Designing a nanobody against the Xanthomonadales Trp operon repressor

This site on the Trp operon repressor from Xanthomonadales poses a problem of mixed chemistry. Its helices display aliphatic and aromatic side chains among charged ones, so a binder must cover greasy surface without stranding polar groups. All structures and binding effects here are computed, and none of the nanobodies has been made or assayed.

Target sequence: MEHLAALDSPEEIRWLLEQLLTDRELHDIGDRLHIYSLLVSGEYSQRAIAQLAKVSISKVERGASNARSPKVRAYFRKHFPA

Starting nanobody: QVQLQESGGGLVQAGGSLRLSCAASRSLFGLIIMNWYRQPPGMQRELVATISHRDVPTYADSVKGRFTISRDRARNTVYLQMNSLKPEDTGVYYCNAIDLLLSLLGAENYWGQGTQVTVSS

Numbering runs sequentially along each chain, without an antibody scheme. The binder's CDR3 lays a run of leucines across the target, and its Asp99 forms a salt bridge with target Arg14. CDR1 and CDR2 meet the helix bearing target His27, Asp31 and His34.

The first step combines Leu105Met and Gly106Asn. Binder Leu105 rests on target Pro10 and Ile13, while Gly106 grazes target His79. Predicted affinity is essentially unchanged, and neither is kept. Both replacements touch the same partners, suggesting some tolerance here.

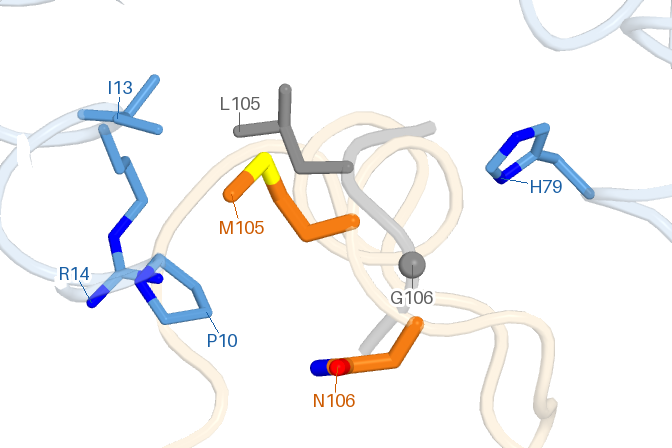
Leu105Met and Gly106Asn, with old side chains in gray, new ones in orange, and target Pro10, Ile13, Arg14 and His79 in blue. These views use one predicted model apiece and draw its polar contacts as dashes; only those that persist from model to model count as bonds in the text.

Next come His53Tyr and Thr58Ile. His53 lies against target Gly30 and hydrogen-bonds to target Asp31, and Thr58 touches target Leu52. The variant ranks level with the start and is set aside. Tyr53 reaches target His27 as binder Arg54 loses it, possibly an even trade.

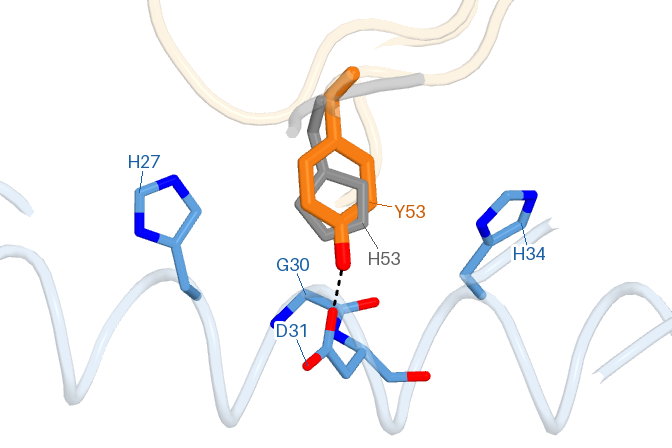
His53Tyr beside target His27, Gly30, Asp31 and His34.

Leu100Ile is then paired with Gly106Asn. Leu100 nestles among target Gly30, Leu33, His34 and Phe80, whereas Gly106 only brushes target His79. The pair is expected to reduce affinity and is dropped. No reliable binding geometry emerges. Since Asn106 is tolerated earlier, suspicion falls on isoleucine's branching near the backbone.

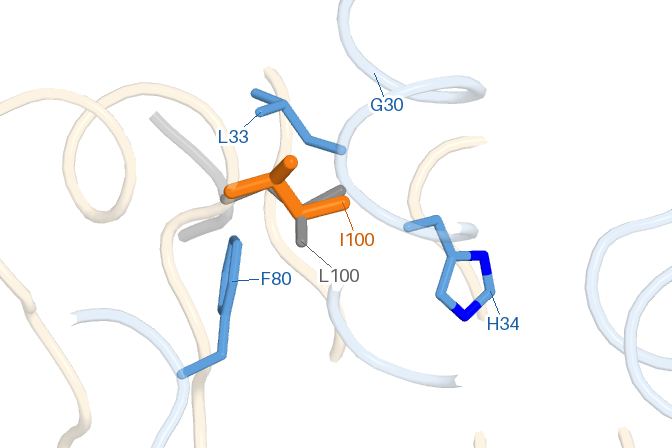
Leu100Ile with target Gly30, Leu33, His34 and Phe80.

His53Glu and Leu101Val alter residues that contact target Asp31 and Arg14, respectively. This design ranks lower, so the start stands. Its placement is uncertain, and either repulsion between Glu53 and target Asp31 or valine's shorter reach could contribute.

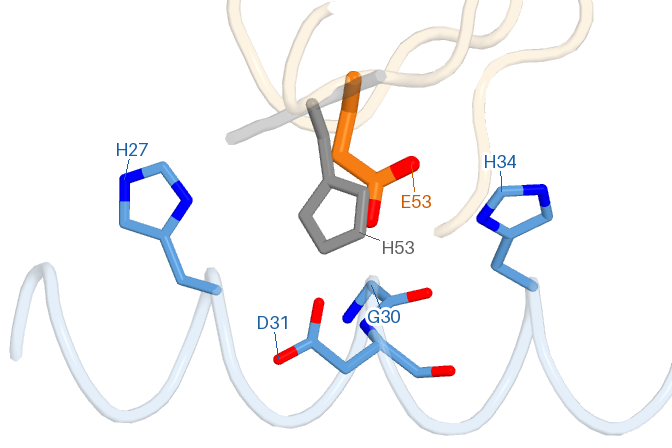
His53Glu near target His27, Gly30, Asp31 and His34.

The following step makes Leu104Phe and Ala107Gly. Leu104 sits against target Leu33, Tyr75, Phe76 and Phe80, while Ala107 has no consistent partner. Together they are predicted to boost binding, giving a new best design so far. Phe104 keeps those neighbours, though its backbone hydrogen bond to target His79 goes. Gly107 skims target Pro10, and binder Leu101 gains target Leu17. A ring plausibly suits this aromatic cluster, but glycine may also help the loop settle.

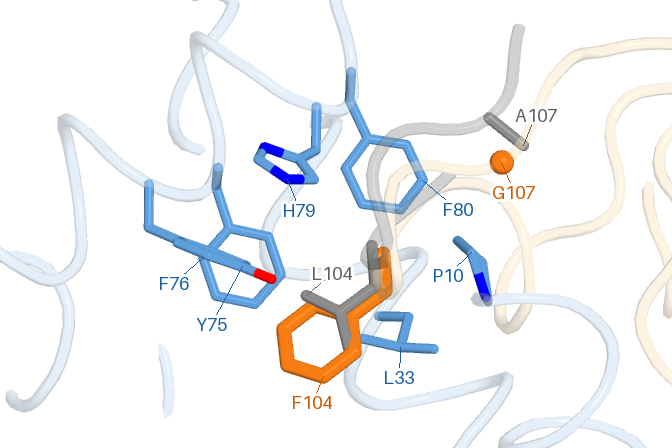
Leu104Phe and Ala107Gly with target Pro10, Leu33, Tyr75, Phe76 and Phe80.

On that background come Gly30Leu and Leu101Val. Binder Gly30 makes no lasting contact, and Leu101 touches target Arg14 and Leu17. Predicted affinity is lower, and both are discarded. Leu30 reaches target Asp23, Leu26 and His27, but Val101 loses target Leu17, a nonpolar contact that may matter more than those gains.

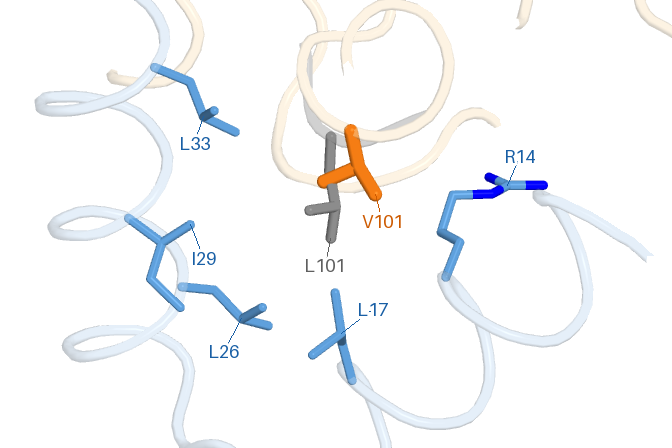
Leu101Val among target Arg14, Leu17, Leu26, Ile29 and Leu33.

Leu100Arg and Gly107Asp replace the leucine lying on target Leu33, His34 and Phe80 and the glycine near target Pro10. The result is expected to be a much weaker binder and is rejected. It has no dependable pose to inspect, but burying charge in a largely nonpolar spot is a likely cost.

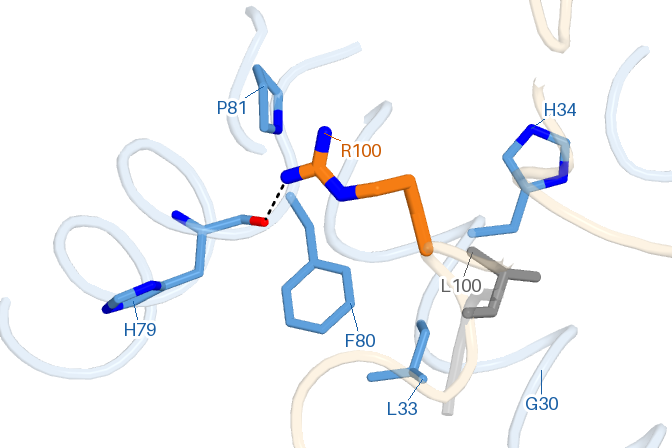
Leu100Arg with target Gly30, Leu33, His34 and Phe80.

Another step joins His53Tyr to Leu101Met. His53 now contacts target Gly30, Asp31 and His34, and Leu101 spans target Arg14 and Leu17. The ranking hardly moves, so neither is adopted. Tyr53 adds target His27, and Met101 adds target Leu26 and Ile29. However, binder Leu100 slips off target Gly30 and Phe80, perhaps cancelling the gains.

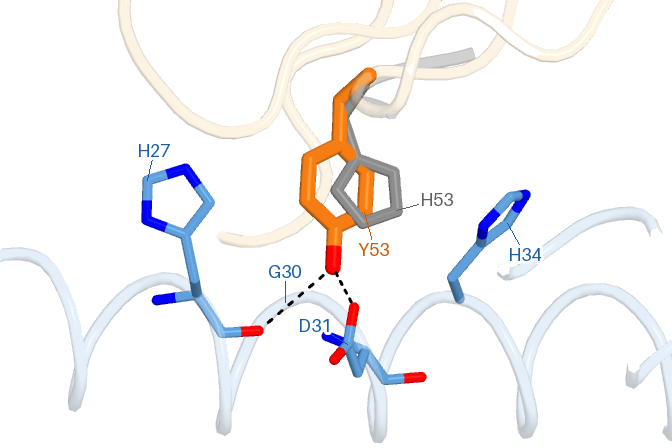
His53Tyr alongside target His27, Gly30, Asp31 and His34.

Leu100Met and Leu101Ser change adjacent leucines, whose partners include target Leu33 and Phe80 for the first and target Arg14 and Leu17 for the second. They are predicted to diminish binding sharply and are abandoned. The complex cannot be modelled with confidence, but a more flexible chain beside a small polar one probably covers this surface poorly.

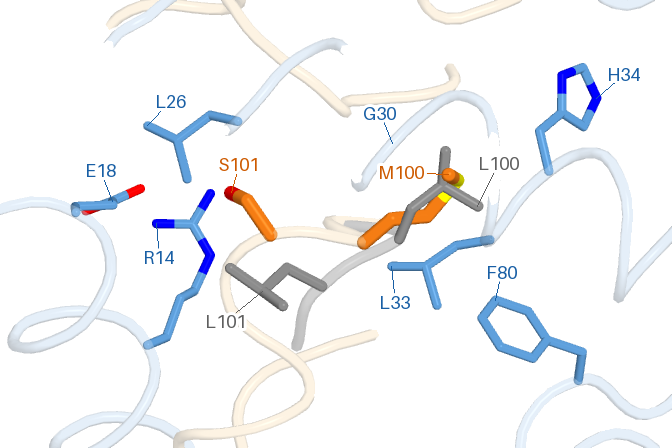
Leu100Met and Leu101Ser, laid onto the earlier design's pose, with target Arg14, Leu33, His34 and Phe80.

Gly30Pro comes next, with Arg54Glu. Binder Gly30 lacks a regular partner, while Arg54 leans on target His27 and forms a salt bridge with target Asp31. The pair is expected to enhance affinity and joins the best design so far. Pro30 meets target His27, and Glu54 lies against target Lys54, although close to the like charge of target Asp31. Proline may stiffen CDR1 and the lysine may compensate for the lost bridge, but their contributions cannot be separated.

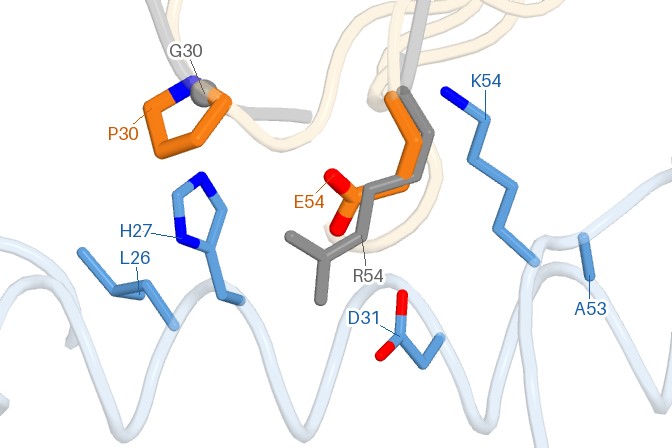
Arg54Glu and Gly30Pro near target His27, Asp31 and Lys54.

Leu100Ile and Ser103Gly both affect residues touching target Phe80, with Leu100 also on target Gly30, Leu33 and His34. The variant ranks far lower and is not retained. Once more a change at position 100 leaves no trustworthy pose. Isoleucine may fit badly, and glycine may loosen the loop further.

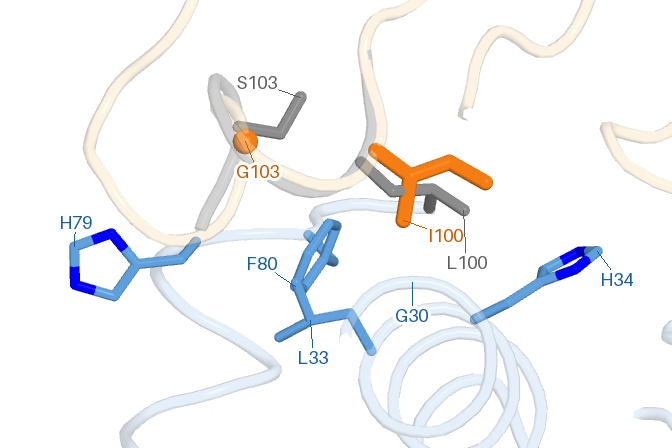
Leu100Ile and Ser103Gly with target Leu33, His34, His79 and Phe80.

Leu31Asp and Ser52Leu follow. Binder Leu31 rests on target Leu26, and Ser52 lightly contacts target His34 and Leu52. Predicted affinity falls, so both are left behind. The new leucine settles against target His34, but the aspartate gives up target Leu26. Exchanging nonpolar contact for a charge is a plausible cause.

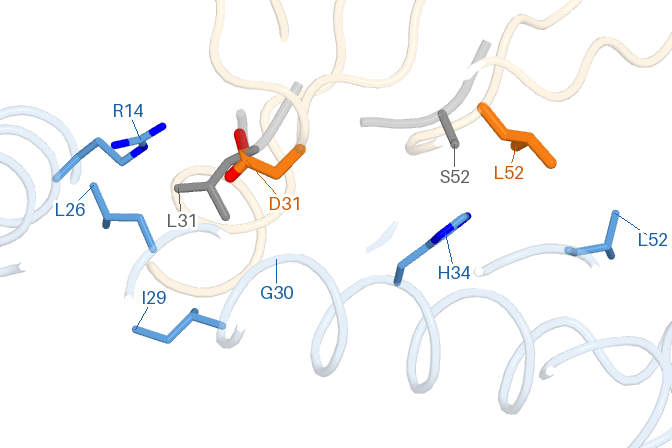
Leu31Asp and Ser52Leu with target Arg14, Leu26, Gly30, His34 and Leu52.

His53Tyr is now combined with Ser103Thr. His53 touches target Gly30 and His34 and hydrogen-bonds to target Asp31, while Ser103 meets target Phe80. This is expected to be a much stronger binder and becomes the best design so far. Tyr53 adds target His27 and a hydrogen bond to the backbone of target Gly30, and Thr103 stays on target Phe80. Because the earlier Tyr53 variants bring no net gain, the benefit may come from threonine's extra methyl group, from tyrosine working alongside Pro30 and Glu54, or from both.

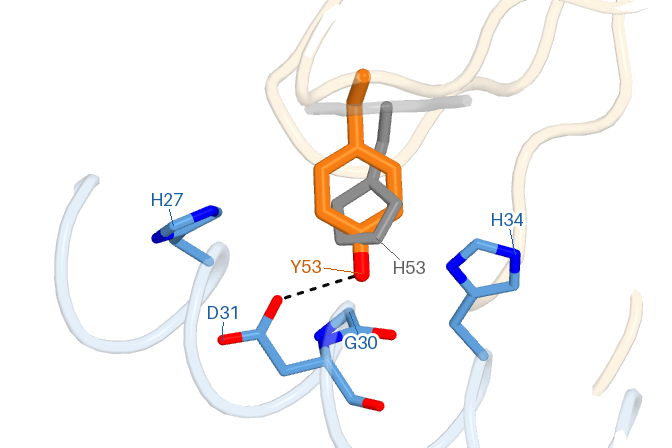
His53Tyr with target His27, Gly30, Asp31 and His34.

Pro30Leu and Leu101Ile replace the proline on target His27 and the leucine now touching target Arg14, Leu17 and Leu33. The substitutions are predicted to diminish binding and are not kept. Leu30 trades its predecessor's contact for a backbone hydrogen bond to target Arg14, and Ile101 exchanges target Leu17 for Ile29. As with valine, losing that leucine may matter, though both comparisons also introduce Leu30.

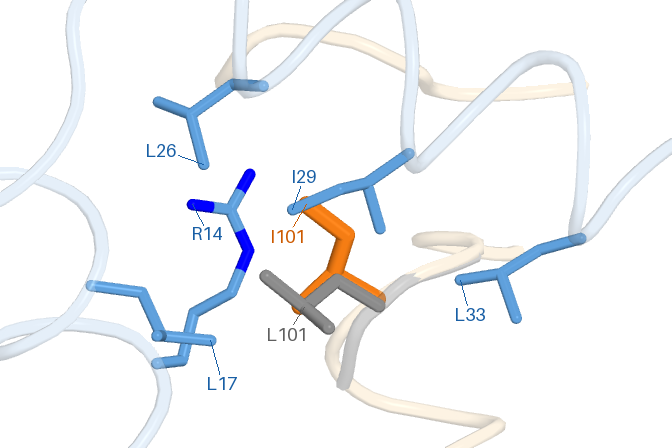
Leu101Ile among target Arg14, Leu17, Ile29 and Leu33.

Ile32Gly and Ser52Thr involve an isoleucine with no persistent target contact and a serine at the fringe of target His34 and Leu52. Predicted affinity is similar, leaving the best design so far in place. Thr52 contacts target His34 more fully, while binder Leu31 and Tyr53 lose packing against target Gly30, which may offset it.

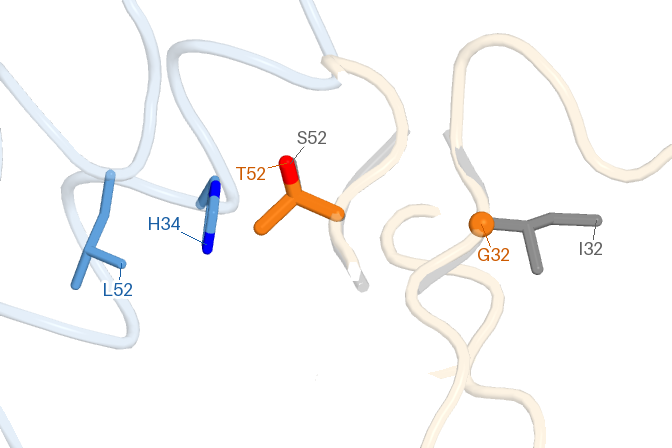
Ser52Thr and Ile32Gly with target His34 and Leu52.

Thr103Val and Phe104Leu change two residues on target Phe80, with Phe104 also against target Leu33, Tyr75 and Phe76. The variant ranks lower and is dropped. Val103 holds its contact and gains a backbone hydrogen bond to target His79, but Leu104 loses target Phe80 and the backbone bond to target Tyr75. This supports a role for the ring without isolating it.

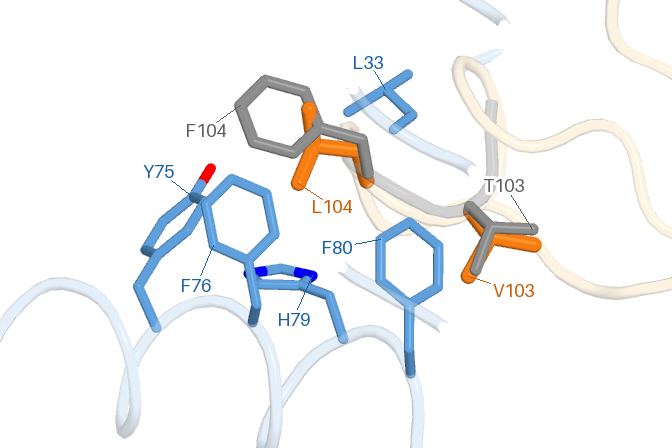
Phe104Leu and Thr103Val with target Leu33, Tyr75, Phe76, His79 and Phe80.

The best design overall carries Gly30Pro, His53Tyr, Arg54Glu, Ser103Thr, Leu104Phe and Ala107Gly. It ranks far higher than the start, and its interface is predicted with confidence.

Final sequence: QVQLQESGGGLVQAGGSLRLSCAASRSLFPLIIMNWYRQPPGMQRELVATISYEDVPTYADSVKGRFTISRDRARNTVYLQMNSLKPEDTGVYYCNAIDLLLTFLGGENYWGQGTQVTVSS

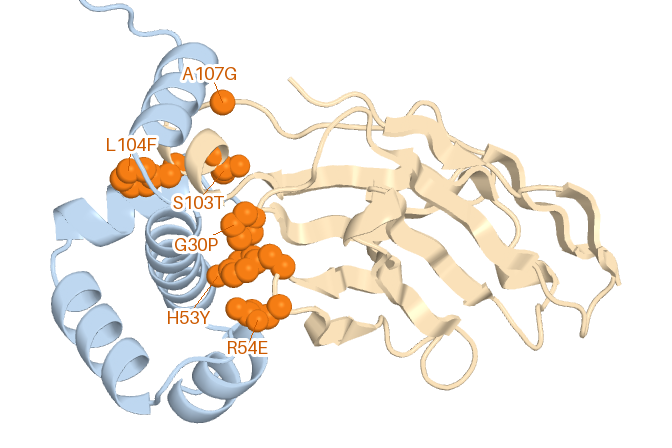
The whole final complex, with the target pale blue, the binder pale orange and side chains that differ from the start as orange spheres.

The predictions favor a hydrophobic CDR3 of particular shape: leucine at 100 against target Leu33, His34 and Phe80, a long nonpolar side chain at 101 reaching target Leu17, and phenylalanine at 104 among the target's aromatic rings, accompanied by Thr103 and Gly107. Binder Leu102 and Leu105 cover the region around target Pro10. Asp99 and Arg26 form salt bridges with target Arg14 and Glu18, though no step tests them.

In the other loops, the favored combination places Pro30 on target His27, nonpolar Leu31 on target Leu26, hydrogen-bonding Tyr53 at target Asp31, and Glu54 beside target Lys54. Since every step pairs substitutions, these individual preferences remain inferences. The predictions argue against replacing Leu100, putting short or beta-branched residues at 101, and introducing acids at binder positions 31 or 53. They also give no reward for extra contacts gained while Leu100 or Leu101 loses its own.